User: The target is Kbp, a potassium binding protein from Enterobacteriaceae: MGNIAGISSVDDQVKTTTPAAESQFYTVKSGDTLSAISKQVYGNANLYNKIFEANKPMLKSPEKIYPGQVLRIPEE
The starting binder is an antibody Fv: VH: QITLKESGPTLVKPTQTLTLTCTFSGFSLNNRGVAVSWIRQPPGKALEWLASIRRNDKKRYNPSLKSRLTVTKDTSKNQVVLTMTNMDPVDTATYYCAREYGSALDYWGQGTLVTVSS VL: DIQMTQSPSSLSTSVGDRVTITCRASQDIQKFLAWYQQKPGKAPKLLIYDATKLQSGVASRFSGSGSGTDFTFTISSLQPEDVATYFCQQNFGTSLTFGQGTKLEIK

Modelled complex:
Amino acid sequence: MGNIAGISSVDDQVKTTTPAAESQFYTVKSGDTLSAISKQVYGNANLYNKIFEANKPMLKSPEKIYPGQVLRIPEE
Amino acid sequence: QITLKESGPTLVKPTQTLTLTCTFSGFSLNNRGVAVSWIRQPPGKALEWLASIRRNDKKRYNPSLKSRLTVTKDTSKNQVVLTMTNMDPVDTATYYCAREYGSALDYWGQGTLVTVSS
Amino acid sequence: DIQMTQSPSSLSTSVGDRVTITCRASQDIQKFLAWYQQKPGKAPKLLIYDATKLQSGVASRFSGSGSGTDFTFTISSLQPEDVATYFCQQNFGTSLTFGQGTKLEIK
Repeated sequence: MGNIAGISSVDDQVKTTTPAAESQFYTVKSGDTLSAISKQVYGNANLYNKIFEANKPMLKSPEKIYPGQVLRIPEE
Repeated sequence: QITLKESGPTLVKPTQTLTLTCTFSGFSLNNRGVAVSWIRQPPGKALEWLASIRRNDKKRYNPSLKSRLTVTKDTSKNQVVLTMTNMDPVDTATYYCAREYGSALDYWGQGTLVTVSS
Repeated sequence: DIQMTQSPSSLSTSVGDRVTITCRASQDIQKFLAWYQQKPGKAPKLLIYDATKLQSGVASRFSGSGSGTDFTFTISSLQPEDVATYFCQQNFGTSLTFGQGTKLEIK
């Protein structure tokens, strides 16, 4: 079943910011790279630097991410 | 259960515009991390990617065909529409829509054969 | 654009044999590579994603390896139901391209 089950569903993600500026979060899983996360969330592996820049100073370099870290995922 | 289905004309004349609709269920284009892609396959030949669309109306097009392609979505109806202008007999193919998840196309529609002929 | 060169173009072998198909990318695509099986008159079926990961519900005799530019798809012991055409596909960055396919037959 998809996200919406029909008329009884209410989107429980009440927006707290403007839609265009809203960020989401991603919890790093074992085996993730920023390129792979970028491919998943943007459809483009080459946008990984946007994720890196949004998560300084927690992230020290794009290569050093670890399972359990919660990353802010900015809009494209 | 995730499903996708292509609908639209099966016969188109040269120079006409093809419009195909993908109707899907079991997922939403409001979800981060998914897209709907269009792929075609001429009889007996390789698969050719045409376009993808994801949330926030982000789109990708095959650069060799970009001037002829438009992809749009109606997220509330779980539909994606492909428009391809100036059809030619070489565009005769089976047209598929598929769910793109990460780097791969994990669920496909059954496909619809579109024949371009006078 | 990223070209995918797949080989061999066709292959005929016996039930129980090990089958190997290769795919070469014209540039580094990291692990953003998938393998598909397509039977006549049917849509492709995803078997392997991210170069090495088996899709849910797919038999364990199928596997993938490689990264960067050189990728290999393997069937450890060919079964009669594996007669199909196999495609590799890259999805690095903003474009998506397929190999030309390998038609697999049983002698």
Where do they meet?

Reply: Every structure and binding effect here is computed rather than measured, and numbering is sequential along each chain. The light chain gathers around the target helix bearing S35, A36 and K39 and the loop at A45 and N46, with light-chain N91 hydrogen bonding to K39. The heavy chain covers target K39 through Y42 in that helix, strand residues Q24 and I73, and the acidic tail, E75 and E76.

User: The first step is light-chain F92->N, in CDR-L3, where the ring rests against target A45 and N46. Does it make a weaker binder?

Reply: Yes, a far weaker one in the prediction, so the starting design remains the baseline. The variant cannot be placed reliably on the target. A small polar amide probably cannot replace the broad surface the ring offers this loop.

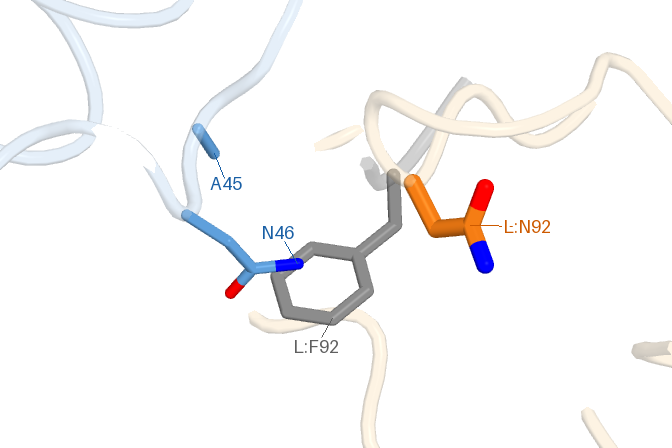
Light-chain F92->N laid onto the baseline pose, with the old side chain gray, the new one orange, and target A45 and N46 blue. The close-ups each come from a single predicted structure, whose polar contacts are dashed; the text goes by what most predictions agree on, which may be fewer bonds.

User: Heavy-chain F27, in CDR-H1, has no consistent contact with the target. Is F27->L likely to reinforce the interaction?

Reply: No, it is predicted to undermine it, and the baseline stays. No dependable pose emerges, and contacts don't explain the loss. An aromatic residue here often supports the shape of CDR-H1, which leucine may do less well.

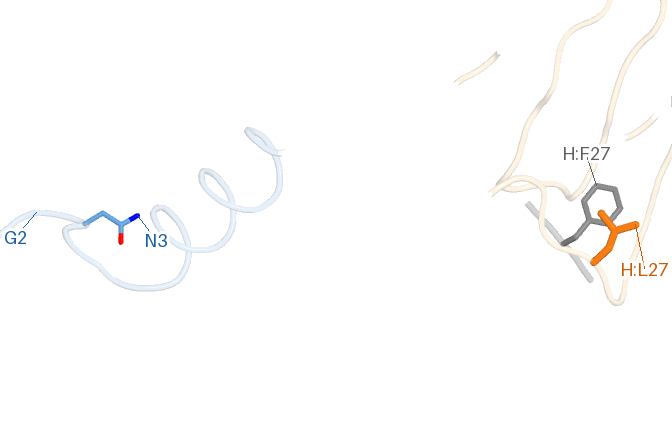
Heavy-chain F27->L, shown with target G2 and N3.

User: Heavy-chain R60, in CDR-H2, sits near the like charge of target K39. Describe how R60->K binds compared with the baseline.

Reply: It is expected to bind about as the baseline does, and is not kept. The lysine hydrogen bonds to the backbone of target G43, and heavy-chain R32 gains a bond to the backbone of target F25. The positive charge near target K39 remains, however, which may be why little changes.

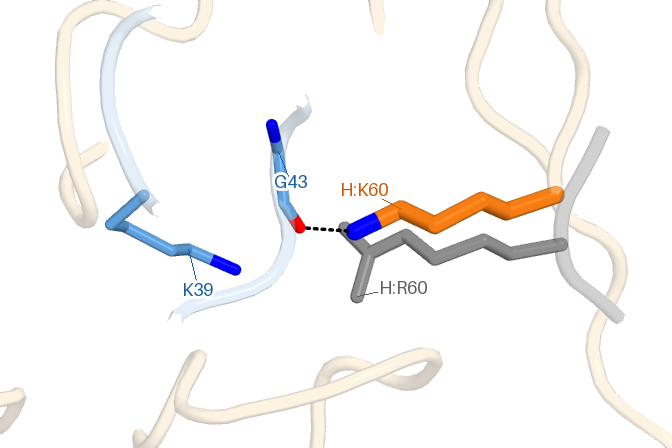
Heavy-chain R60->K, shown with target K39 and G43.

User: Light-chain Q30, in CDR-L1, only grazes target S35. Can you tell me if Q30->Y weakens binding?

Reply: Yes, predicted binding is weaker, so glutamine stays. The variant's placement is too uncertain to assign contacts. A rigid ring may suit this polar edge less well than a flexible amide.

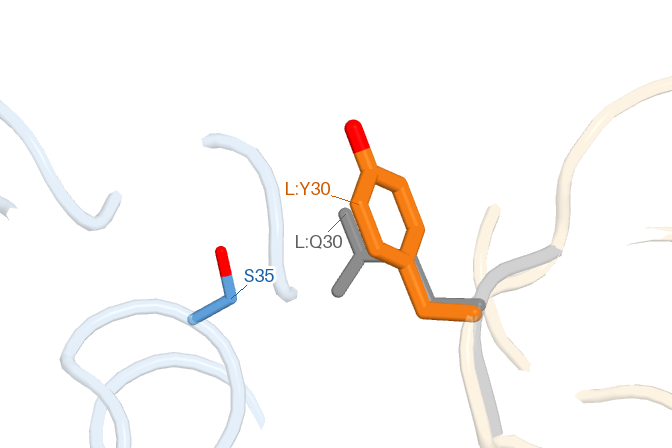
Light-chain Q30->Y laid onto the baseline pose, with target S35.

User: Heavy-chain G33, in CDR-H1, hydrogen bonds through its backbone to target Q40. Is G33->A likely to reinforce the interaction?

Reply: No, the prediction leaves it about as is, and the baseline stands. Alanine keeps the backbone bond and adds packing against target Q40. There seems to be room for a side chain, though a methyl group may bury too little to matter.

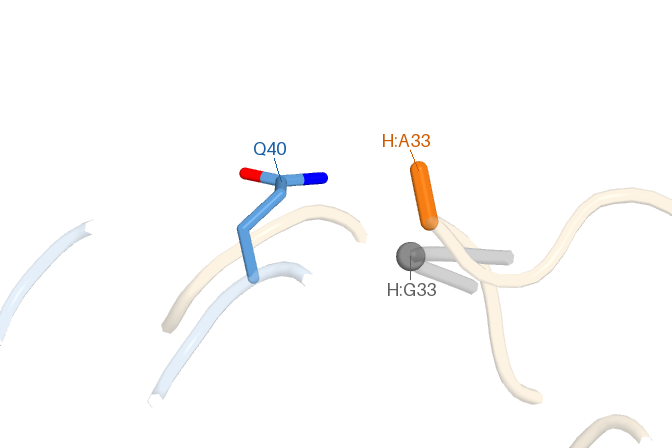
Heavy-chain G33->A, shown with target Q40.

User: The backbone of light-chain G93, in CDR-L3, hydrogen bonds to target K39. How does G93->L compare with the baseline?

Reply: It is predicted to bind more weakly and is set aside. With no trustworthy pose, the cause is an inference: leucine may be too bulky where CDR-L3 meets the target.

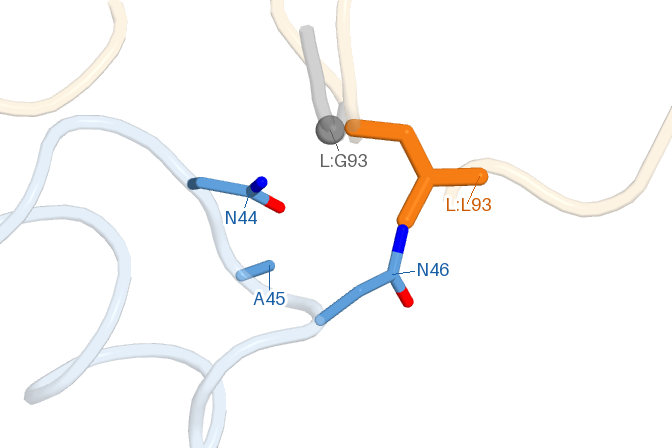
Light-chain G93->L laid onto the baseline pose, with target N44, A45 and N46.

User: Heavy-chain G102, in CDR-H3, lightly brushes target K39 and Q40. I wonder whether G102->D makes a weaker binder.

Reply: Yes, a weaker binder as modelled, so glycine stays. The complex has no well-defined arrangement. An acid near target K39 might look attractive, but the cost of fitting and partly burying it against the helix could outweigh any attraction.

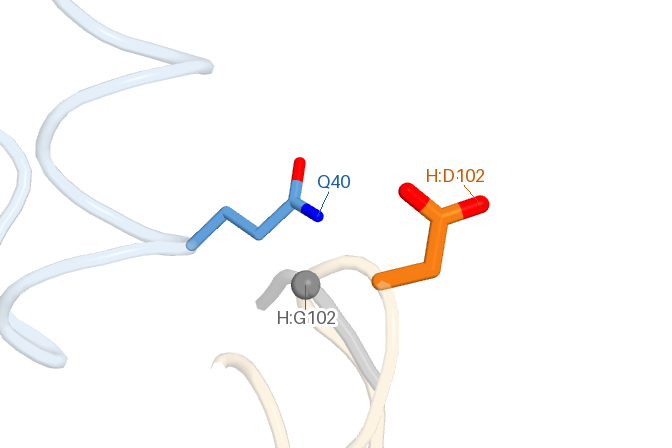
Heavy-chain G102->D, shown with target Q40.

User: Heavy-chain R32, in CDR-H1, lies against target Q24, V41 and I73, with a hydrogen bond to Q24 and a salt bridge to E75. Would R32->Q reinforce the interaction?

Reply: No, it is expected to stay much the same, and the mutation is not adopted. Glutamine retains the bond to target Q24 and the contact with V41. Heavy-chain R55 now leans on target Q24, and neither it nor position 32 forms a salt bridge with target E75. That suggests a positive charge is dispensable at position 32.

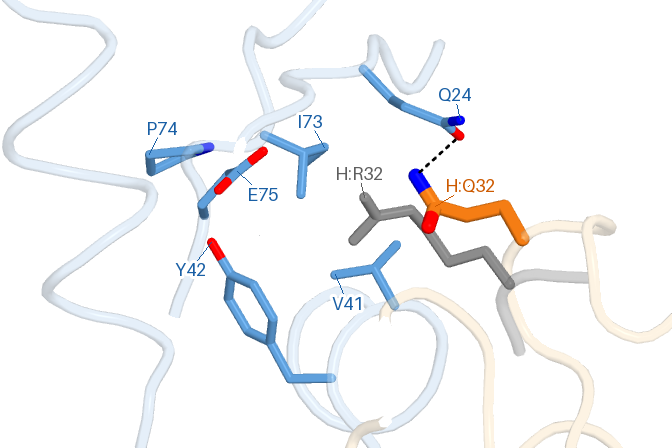
Heavy-chain R32->Q, shown with target Q24, V41, Y42, I73, P74 and E75.

User: Take that same arginine, with its contacts to target Q24, V41, I73 and E75. Describe how heavy-chain R32->F binds.

Reply: It is predicted to bind more tightly, and it becomes the baseline. The ring sits against target Q24 and V41, giving up arginine's hydrogen bond and salt bridge. Elsewhere, heavy-chain R55 gains contact with target Q24, and light-chain T94 with target N44. This partly hydrophobic patch probably prefers a flat nonpolar side chain, which is easier to remove from water than arginine or glutamine.

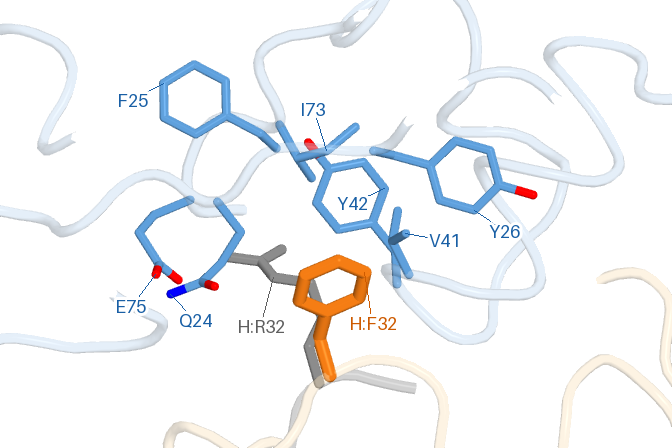
Heavy-chain R32->F, shown with target Q24, F25, Y26, V41, Y42, I73 and E75.

User: Heavy-chain G33 still has its backbone bond to target Q40. Does G33->F weaken the new baseline?

Reply: Not weaker, just about equivalent in the prediction, so it is not carried forward. The backbone bond survives, and the ring meets target Y26, Q40 and V41. The pose also shifts: heavy-chain R54 gains contact with target G43, while heavy-chain R55 leaves target Q24. The rearrangement may offset the added packing.

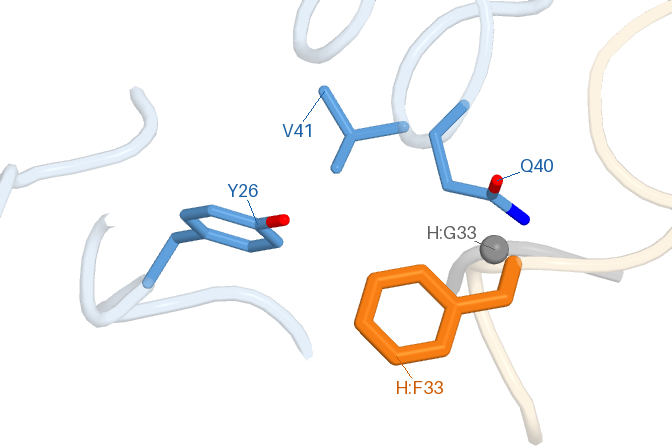
Heavy-chain G33->F, shown with target Y26, Q40 and V41.

User: In this baseline, the backbone of heavy-chain G102 hydrogen bonds to target Q40. Is G102->R likely to reinforce the interaction?

Reply: No, it is predicted to undermine it severely, and the baseline holds. No reliable binding geometry emerges. Since both charges fare badly here, lack of space is a likely cause, perhaps compounded by repulsion from target K39.

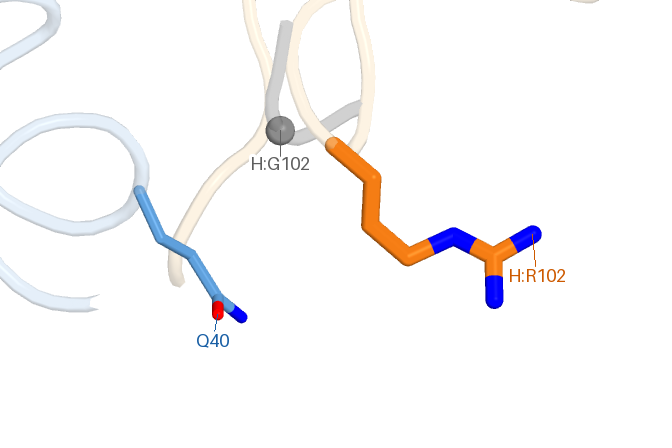
Heavy-chain G102->R, shown with target Q40.

User: Heavy-chain F32 rests on target Q24 and V41. How does F32->P bind by comparison?

Reply: More weakly, as computed, so phenylalanine stays. Proline touches target Q24 but not V41, and light-chain T94 loses its contact with target N44. Proline is probably too short to span the patch, and may also constrain the loop.

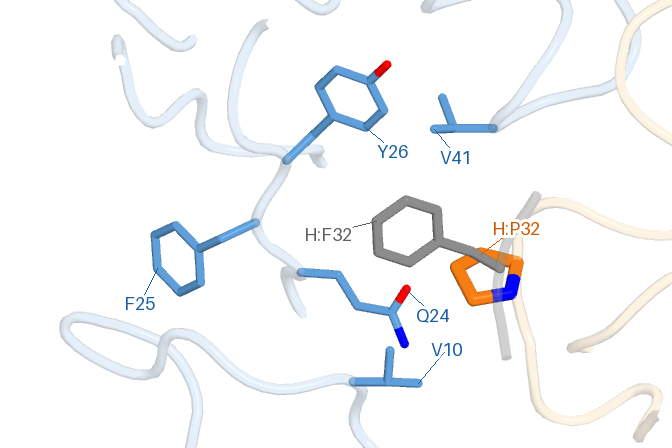
Heavy-chain F32->P, shown with target V10, Q24, F25, Y26 and V41.

User: Light-chain K31, in CDR-L1, makes only glancing contact with target G31 and A36. Might K31->Y make a weaker binder?

Reply: Yes, it is predicted to be weaker, and lysine stays. Tyrosine gains a hydrogen bond to target T33, so the contacts don't account for the loss. An exposed hydrogen bond often adds little, because water already satisfies both partners.

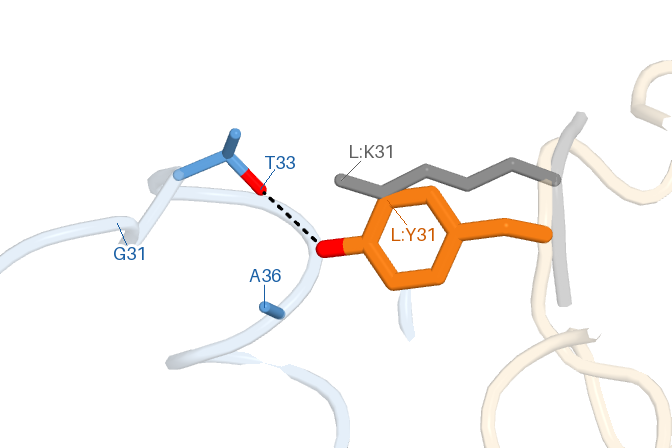
Light-chain K31->Y, shown with target G31, T33 and A36.

User: The next step is light-chain G93->T, at the glycine whose backbone bonds to target K39. Is the interaction likely to be reinforced?

Reply: No, it is modelled as roughly unchanged, and glycine stays. Threonine lies against target N44 and N46, but the bond to K39 goes. Light-chain F92 also loses target N46, and light-chain T94 loses target N44. Being smaller and more polar than leucine, threonine may fit, yet it seems only to trade one set of contacts for another.

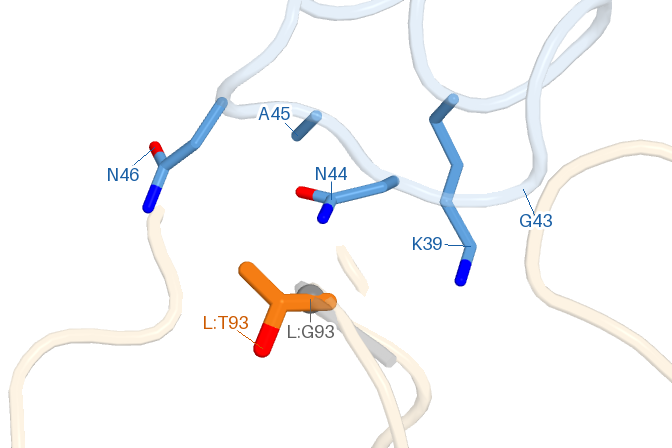
Light-chain G93->T, shown with target K39, G43, N44, A45 and N46.

User: Light-chain F32, in CDR-L1, nestles against target S35, A36, K39 and A45. Describe how F32->M binds compared with the baseline.

Reply: It is expected to bind more tightly and becomes the new baseline. Methionine touches the same residues, while light-chain Q30 gains a hydrogen bond to target S35 and light-chain F92 loses contact with target N46. A flexible nonpolar chain may follow the helix surface better than a rigid ring.

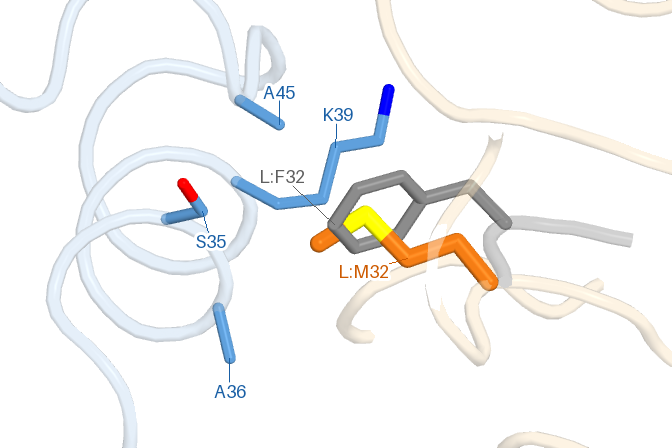
Light-chain F32->M, shown with target S35, A36, K39 and A45.

User: Back at heavy-chain G102, with its backbone bond to target Q40, does G102->F make a weaker binder?

Reply: Yes, far weaker by prediction, so the baseline is unchanged. The variant finds no convincing position on the target. Acidic, basic and aromatic replacements all lose, suggesting that this spot needs glycine's small size or backbone freedom.

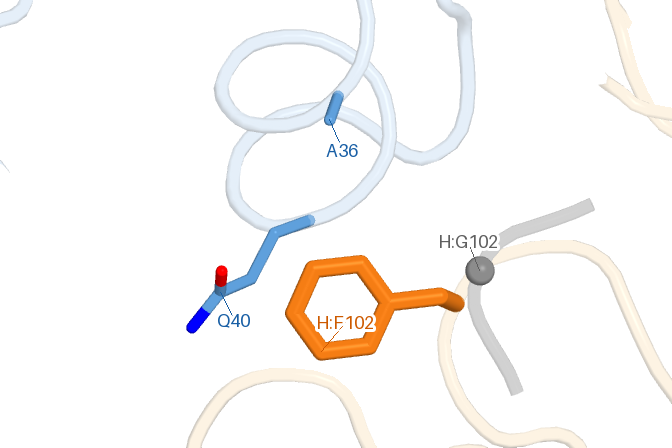
Heavy-chain G102->F, shown with target A36 and Q40.

User: Heavy-chain G33 bonds to target Q40 through its backbone. Is G33->Q likely to reinforce the interaction?

Reply: Yes, it is predicted to be reinforced, and the mutation joins the baseline. Glutamine preserves that bond and settles against target Y26 and Q40. It plausibly reaches farther than alanine without forcing the shift seen with phenylalanine, though those steps use earlier baselines.

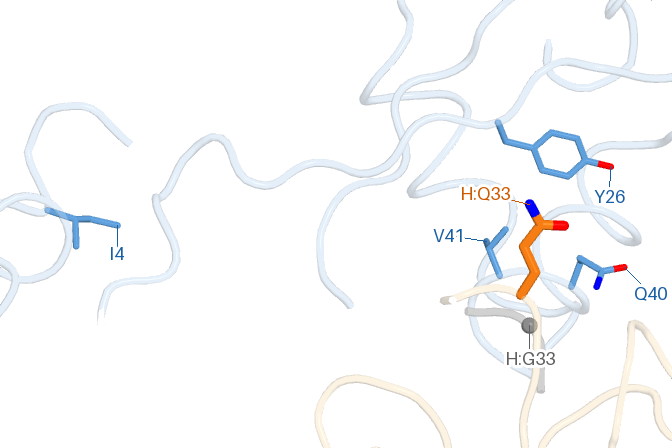
Heavy-chain G33->Q, shown with target I4, Y26, Q40 and V41.

User: Which design is best overall?

Reply: The one combining heavy-chain R32->F and G33->Q with light-chain F32->M, which is predicted to bind far better than the start and has a confidently modelled interface: VH: QITLKESGPTLVKPTQTLTLTCTFSGFSLNNFQVAVSWIRQPPGKALEWLASIRRNDKKRYNPSLKSRLTVTKDTSKNQVVLTMTNMDPVDTATYYCAREYGSALDYWGQGTLVTVSS VL: DIQMTQSPSSLSTSVGDRVTITCRASQDIQKMLAWYQQKPGKAPKLLIYDATKLQSGVASRFSGSGSGTDFTFTISSLQPEDVATYFCQQNFGTSLTFGQGTKLEIK

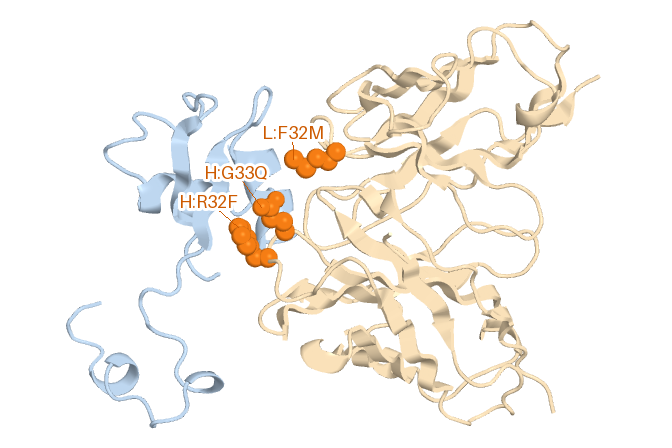
The whole final complex, with the target pale blue, the binder pale orange, and side chains that differ from the start as orange spheres.

User: What does this target want from a binder?

Reply: The predictions favor a close fit around target K39 and Q40. Target K39 takes hydrogen bonds from light-chain N91 and the G93 backbone, with packing from heavy-chain S103 and flexible, nonpolar light-chain M32. Target Q40 bonds to the backbones of heavy-chain Q33 and G102 and lies against heavy-chain Y101.

Around that core, they favor an aromatic ring at heavy-chain 32 for target Q24, V41 and I73, a flexible glutamine at heavy-chain 33 reaching target Y26, and a ring at light-chain 92 over target A45. In the final model, basic heavy-chain R55 pairs with target E22 and E75, and heavy-chain R60 with target E76, though no step isolates the worth of those salt bridges.

The predictions argue most strongly against replacing heavy-chain G102 or swapping light-chain F92 for a small amide. They also disfavor leucine at heavy-chain 27 or light-chain 93, proline at heavy-chain 32, and tyrosine at light-chain 30 or 31. Side chains that suit the existing fit appear to matter more than simply adding contacts.